# Antibody variants against a PemK family protein

The target was a PemK family protein: MSHQRGDVVWGPDPFKSSENPRPWLILNNDTHPFGDEQYMTVTLTTTPHDETVPIEDSDWVEGGMPRQSYASPWSVASPKHAALIRRQGRLDESFVQTVIDELETYLHSPADTR

The starting antibody Fv was: VH: QVQLQESGPGLVKPSETLSLTCTVSGFPVSDQAWHWVRQAPGKGLEWLGVIYKSRYTEYNTPFTSRLTISVDTSKNQFSLKLSSVTAADTAVYYCARAERQSLEHWGQGTLVTVSS VL: EIVLTQSPDFQSVTPKEKVTITCRASQSVLDFFHWYQQKPDQSPKLLIKYVDELVSGIPSRFSGSGSGTDFTLTINSLEAEDAATYYCQQVIIPIWTFGQGTKLEIK

Predicted starting complex, target first:
């Protein structure tokens, strides 16, 4: 019923009026203050950019995506559980941590130029 | 150059357990998802299940109580056990490897007959 | 469970004719959909993946089309070696399914 860290789950696309779902990667651990009701996620895409994190077949611990997919570390959202549709698979912990490490680089202040 | 080879008894008695092994060469069995598919004589393909890298298994609904898929990394093999067989389980059994959710590599298939 | 229904079950065809095989899904499978070819006494062979992507080495006379629930495999100029049984497959849900198959024979 509840989704776990590393799960890839189909959900709505917040930027499009179409009903085509898109895949979201669950990042939060089980200390989330609204766990099982809301999640911290990033989106997956089939269109790479310089800073997307590529997913290899070996990164899937169950399930998978049929097309080459990438995590977009800046594409964060907090979907409610009721808005998520179906789990597609789960990525391993080392991949999830890589995505979190990249996400954090966009949140920390840059070091001084000293 | 992944190669898959099914092996096991060709004849199994009703109510017993059908056991097959797929030997994998050219690729580590620990690194991918591995599938079993069967085909009864004169019939279509039937997907049985998969074992993932995590060892999580997913089985087709009719088989959830009877089917077990497992991996032996020391022999680079994965296996199928189907308990309580009947004549309806007579089929050619294929092992297969998926790439990006498509079955790109198949074994030759092995016929298993369930008969007294 | 997603049921895939192929049409026709069987077709006897003349060489060089265009052949069309359809597959209908009981609910949308997006583009998580493949075609396989199986010749007598052989293992299935992946023919077209993701609806319309020809596998390397498959002749260009084969093509796939469709989306969602309705899919088509087309052989534009049938050759004798294309006599085989063709299966569609969906992989959108955790439990994969095949269509019942379409057998093509040469007249």
């Amino acid at each position: 019923m509840s989704h776990q860290r590393g799960d890839v789950v189909w959900g709505p696309d917040p930027f499009k009026s179409s009903e085509n779902p898109r895949p979201w990667l669950i990042l939060n651990n089980d200390t989330h203050p609204f766990g099982d009701e809301q999640y911290m996620t990033v989106t997956l895409t089939t269109t790479p950019h310089d800073e997307t994190v590529p997913i290899e077949d070996s990164d899937w611990v169950e399930g998978g995506m049929p097309r080459q997919s990438y995590a977009s570390p800046w594409s964060v959202a907090s979907p409610k559980h009721a808005a998520l549709i179906r789990r597609q698979g789960r990525l391993d912990e080392s991949f999830v941590q890589t995505v979190i490490d990249e996400l954090e680089t966009y949140l920390h202040s840059p070091a001084d130029t000293r | 150059q992944v190669q898959l080879q099914e092996s096991g008894p060709g004849l199994v008695k009703p109510s017993e357990t059908l056991s097959l092994t797929c030997t994998v060469s050219g690729f580590p069995v620990s690194d991918q998802a591995w599938h079993w598919v069967r085909q009864a004589p004169g019939k279509g393909l039937e997907w049985l299940g998969v074992i993932y890298k995590s060892r999580y298994t997913e089985y087709n609904t009719p088989f959830t109580s009877r089917l077990t898929i497992s991996v032996d990394t020391s022999k680079n093999q994965f296996s199928l056990k189907l308990s309580s067989v009947t004549a309806a389980d007579t089929a050619v059994y294929y092992c297969a490897r998926a790439e990006r959710q498509s079955l790109e590599h198949w074994g030759q298939g092995t016929l298993v007959t369930v008969s007294s | 469970e997603i049921v895939l229904t192929q049409s026709p079950d069987f077709q006897s065809v003349t060489p060089k004719e265009k052949v069309t095989i359809t597959c209908r899904a009981s609910q949308s499978v997006l583009d998580f959909f493949h075609w396989y070819q199986q010749k007598p006494d052989q293992s299935p062979k992946l023919l077209i993946k993701y609806v319309d992507e020809l596998v390397s080495g498959i002749p260009s006379r084969f093509s796939g089309s469709g989306s969602g629930t309705d899919f088509t495999l087309t052989i534009n100029s049938l050759e004798a070696e294309d006599a085989a049984t063709y299966y569609c497959q969906q992989v959108i849900i955790p439990i994969w399914t095949f269509g019942q198959g379409t057998k093509l024979e040469i007249k």

All structures and binding effects described here were predicted by computation, not measured in a laboratory.

## 1. H:Q101->G and L:Y50->H

H:Q101 in CDR-H3 lay against target G64, M65 and P66, while L:Y50 in CDR-L2 touched P66 and hydrogen-bonded to its backbone. (H: and L: mark the sequentially numbered heavy and light chains; unprefixed residues are the target's.) In simulations, this variant was predicted to bind less favorably than the starting sequence. It had no reliable pose, but either substitution could have loosened the hold around P66.

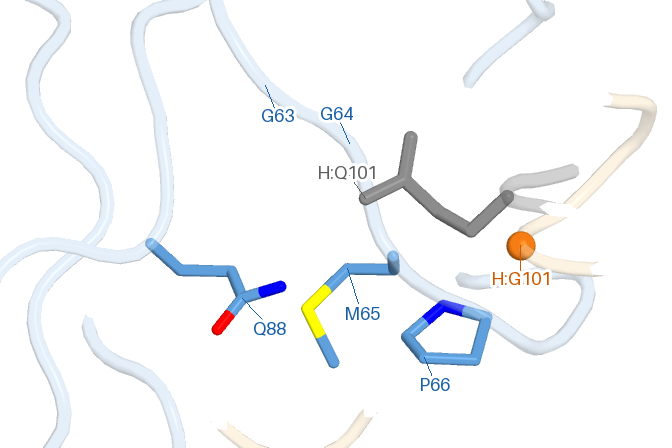
H:Q101->G near target G64, M65 and P66, with the old side chain gray, the new residue orange and the target blue. Only one of the repeated predictions is pictured each time, with dashes for its possible hydrogen bonds; a bond that most other predictions lack is treated as absent in the text.

## 2. H:Q101->F

Phenylalanine alone replaced the glutamine lying along G64 to P66. The result was a weaker predicted hit than the parent sequence. Its placement was uncertain; a rigid ring may be too bulky against this loop's backbone.

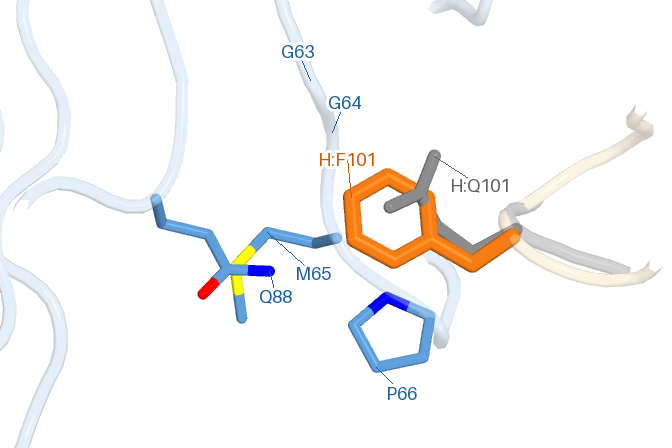
H:Q101->F beside target G63 to P66.

## 3. L:D31->S

L:D31 in CDR-L1 formed a salt bridge with R67. Serine made predicted binding weaker. No dependable structure emerged, but losing the charge that complemented R67 was a plausible cause.

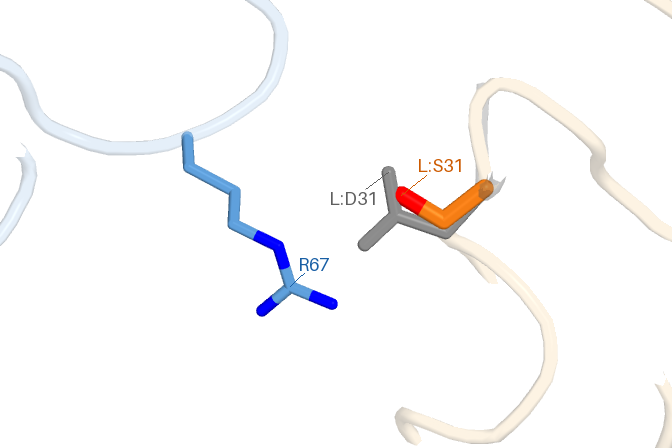
L:D31->S near target R67, overlaid on the parent's pose.

## 4. H:S54->L and L:I93->Q

H:S54 in CDR-H2 made two hydrogen bonds to the V61 backbone, and L:I93 in CDR-L3 rested against R86. The modelled interaction lost strength against the parent sequence. The new contacts were unresolved. Leucine lacks serine's hydrogen-bonding hydroxyl, though either substitution could have been responsible.

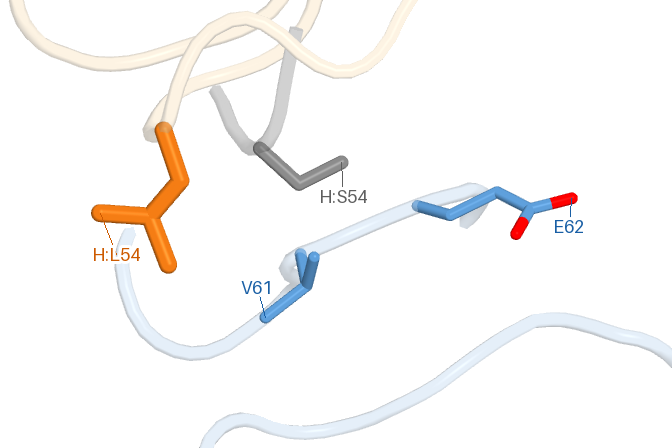
H:S54->L beside target V61 and E62.

## 5. H:K53->L

H:K53 in CDR-H2 hydrogen-bonded to the backbone of S58, in a target helix. The leucine variant was predicted to bind less favorably than the parent sequence. It could not be placed reliably, but a hydrocarbon side chain presumably forfeited that bond.

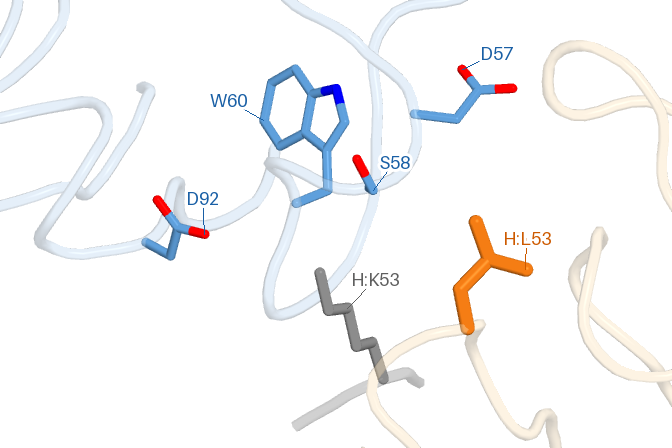
H:K53->L near target D57, S58 and W60.

## 6. H:Y52->R and L:V91->I

H:Y52 in CDR-H2 covered E62 and G63, while L:V91 in CDR-L3 only grazed Q88. This binder was a weaker predicted hit than the parent sequence. Its geometry remained uncertain. A flat ring may suit the surface at G63 better than arginine does, although neither substitution was tested alone.

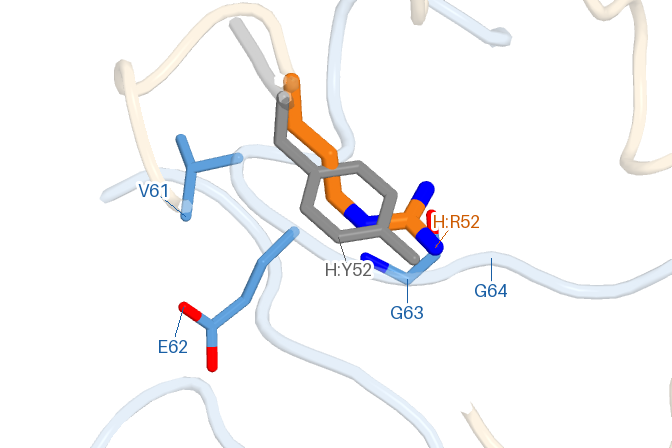
H:Y52->R near target E62 and G63, overlaid on the parent's pose.

## 7. H:K53->R and H:Q101->R

Arginines replaced both the lysine bonded to S58 and the glutamine against G64 to P66. Together they made computed binding weaker. No trustworthy pose was found; the large guanidinium group may have fitted poorly at either site.

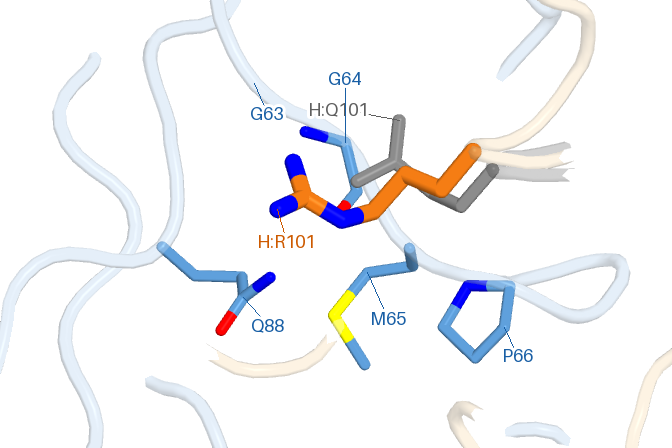
H:Q101->R beside target G63 to P66 and Q88.

## 8. L:P94->S

L:P94 in CDR-L3 made only glancing contact with R86. With serine, the predicted interaction lost strength against the parent sequence. No reliable contacts were available to explain this, though proline's rigidity may have helped shape the antibody loop.

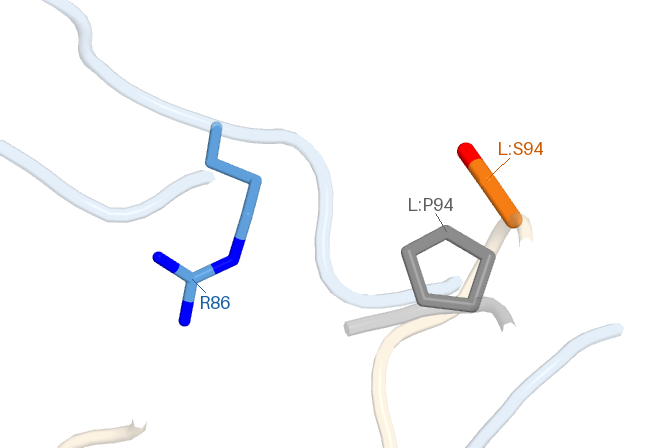
L:P94->S near target R86.

## 9. H:Y56->T

H:Y56 in CDR-H2 leaned against E62. In simulations, the threonine variant was predicted to bind more favorably, and it became the parent sequence. H:T56 kept the contact and added a hydrogen bond to E62, suggesting that the shorter side chain put its hydroxyl where the carboxylate could use it.

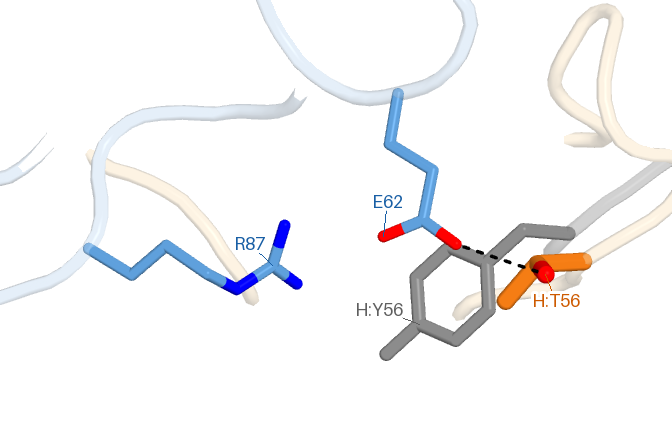
H:Y56->T near target E62 and R87.

## 10. H:D31->I and H:S54->L

H:D31 in CDR-H1 brushed S58, and H:S54 now hydrogen-bonded to E62 as well as V61. The variant was a weaker predicted hit than the parent sequence.

H:I31 remained peripheral, while H:L54 touched V61 but lost all of serine's hydrogen bonds. Nearby, H:Y52 and H:K53 gained contacts, whereas H:T56, H:R100 and H:Q101 lost some. The missing serine bonds were the likeliest cause, though the pairing left that unproven.

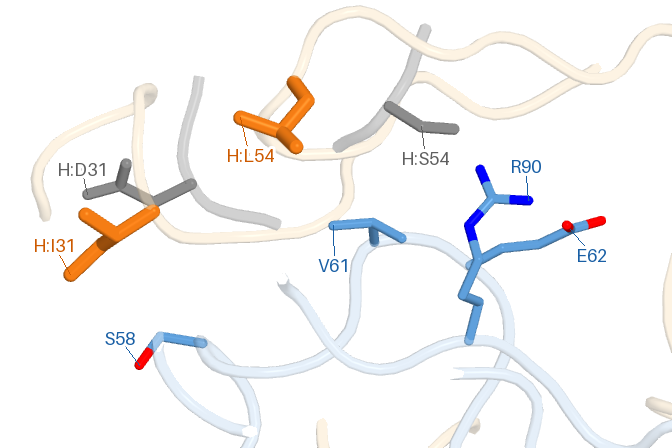
H:D31->I and H:S54->L near target S58, V61 and E62.

## 11. H:Q101->V and L:V91->S

H:Q101 still lay along G64 to P66, while L:V91 had no persistent target contact. The substitutions made predicted binding stronger, and both were carried forward.

H:V101 touched G64 and P66, and L:S91 skimmed Q88. H:R100 traded its packing against P66 and a backbone-mediated bond to D57 for a D57 salt bridge and a Q68 hydrogen bond. L:D31 gained contact with P66, while L:Y50 lost its hydrogen bond there. Compact valine may have let the neighboring arginine settle differently, but neither substitution could be credited alone.

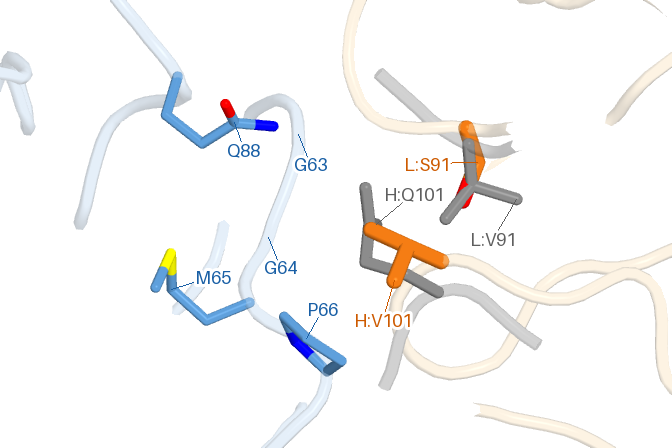
H:Q101->V and L:V91->S near target G64, P66 and Q88.

## 12. H:R100->Q and H:V101->G

In CDR-H3, H:R100 bonded to D57, Q68 and the P66 backbone, while H:V101 sat against G64 and P66. The modelled interaction lost a great deal of strength against the parent sequence. No convincing pose remained, perhaps because a salt bridge and the adjacent nonpolar contact were removed together.

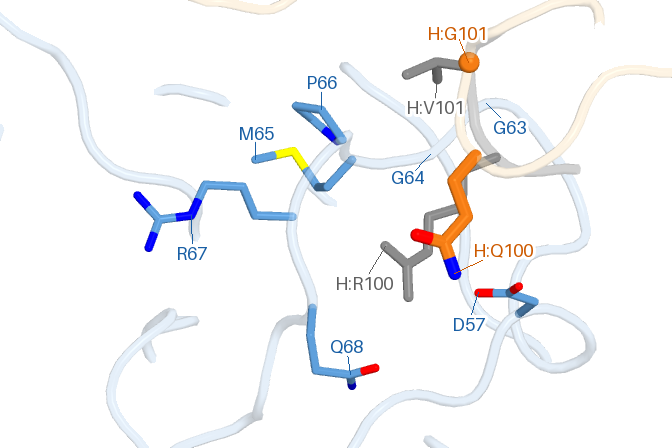
H:R100->Q and H:V101->G near target D57, P66 and Q68, overlaid on the parent's pose.

## 13. L:D31->H

In the current parent sequence, L:D31 rested against P66. The histidine variant was predicted to bind far less favorably. L:H31 kept that contact and also touched and hydrogen-bonded to R67, while H:Y52 lost contact with G63. These changes did not explain so large a drop, though losing negative charge near R67 may have contributed.

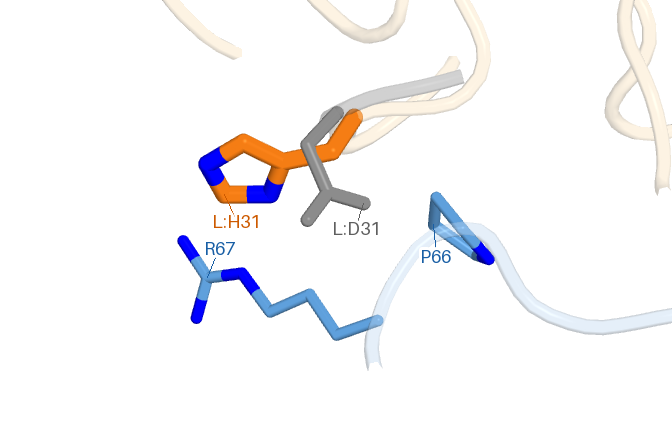
L:D31->H beside target P66 and R67.

## 14. H:S54->T and L:D31->M

H:S54 hydrogen-bonded to V61 and E62, and L:D31 touched P66. This binder was a weaker computed hit than the parent sequence.

H:T54 kept the E62 bond but lost both bonds to V61, while L:M31 touched P66 and R67. H:K53 and H:R100 reached W60, but other contacts disappeared, including the bond from H:R100 to Q68. Threonine's extra methyl may have disturbed the backbone pairing, and methionine offered R67 no countercharge; either could have mattered.

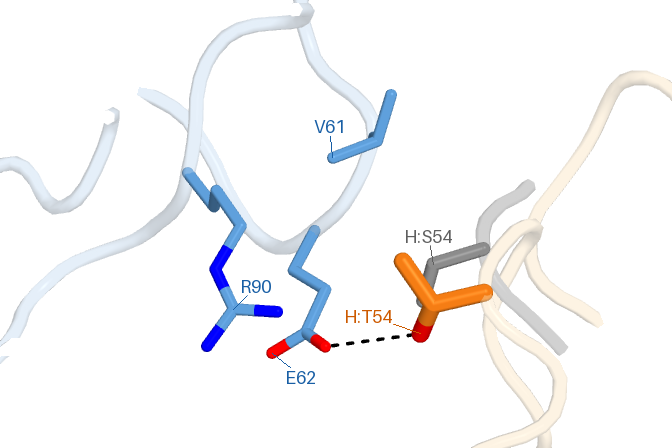
H:S54->T near target V61, E62 and R90.

## 15. H:Q32->K

H:Q32 in CDR-H1 had no lasting contact with the target. Lysine made predicted binding stronger and joined the parent sequence. H:K32 only just reached D57, so direct contact explained little; longer-range attraction to that carboxylate may have helped.

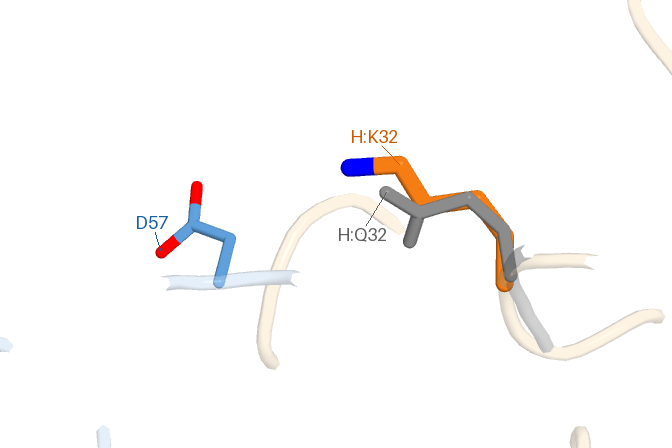
H:Q32->K near target D57.

## 16. H:T56->D

H:T56 touched E62 and hydrogen-bonded to it. With aspartate, the predicted interaction lost strength against the parent sequence. H:D56 formed a salt bridge with R90 but gave up the hydrogen bond and placed a negative charge beside E62, costs that probably outweighed the gain.

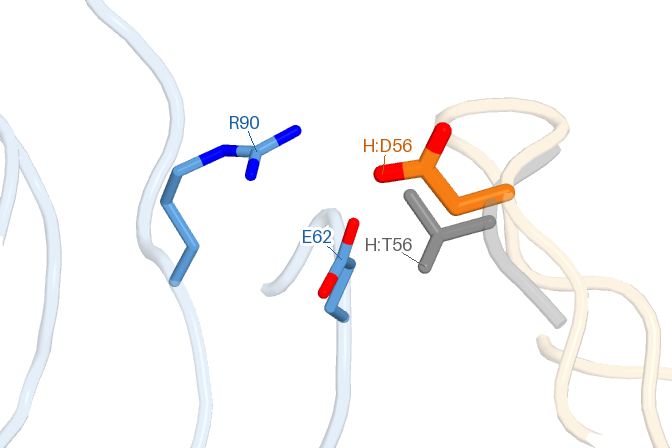
H:T56->D near target E62 and R90.

## The final design and what the predictions favor

The best design was variant 15, carrying H:Q32->K, H:Y56->T, H:Q101->V and L:V91->S. It had a confidently modelled interface and was predicted to bind far more favorably than the start.

Its sequence was: VH: QVQLQESGPGLVKPSETLSLTCTVSGFPVSDKAWHWVRQAPGKGLEWLGVIYKSRTTEYNTPFTSRLTISVDTSKNQFSLKLSSVTAADTAVYYCARAERVSLEHWGQGTLVTVSS VL: EIVLTQSPDFQSVTPKEKVTITCRASQSVLDFFHWYQQKPDQSPKLLIKYVDELVSGIPSRFSGSGSGTDFTLTINSLEAEDAATYYCQQSIIPIWTFGQGTKLEIK

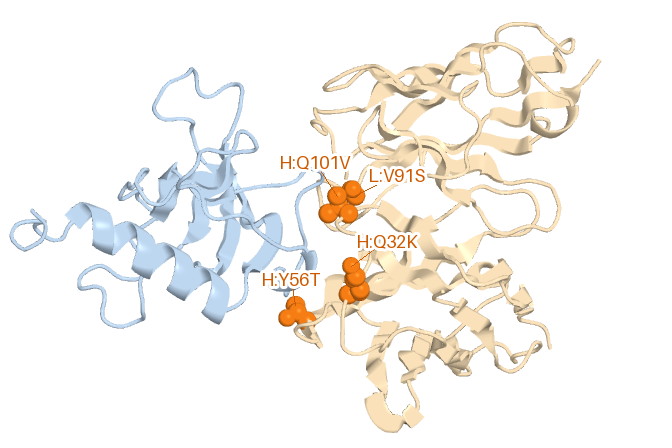
The final complex, with the target pale blue, the binder pale orange and side chains that differ from the start as orange spheres.

The predictions favored a binder that follows the target loop from V61 to Q68. At one end, this meant small hydroxyl side chains, with H:S54 bonding to V61 and E62 and H:T56 to E62. Beside them, aromatic H:Y52 covered G63 and H:K53 reached the S58 backbone.

Around P66, the favored design combined compact H:V101, introduced together with L:S91, and the rings of L:F32 and L:Y50. Complementary charges flanked this patch: positive H:R100 and H:K32 toward D57, and negative L:D31, L:D52 and L:E53 around R67. L:F32, L:D52 and L:E53 were never varied, so their roles rested on modelled contacts alone.

The predictions argued against aspartate beside E62, phenylalanine at H:101, and giving up H:K53, L:D31 or L:P94. With less certainty, because the substitutions came in pairs, they also disfavored enlarging H:S54, replacing H:R100, and putting glycine or arginine at H:101.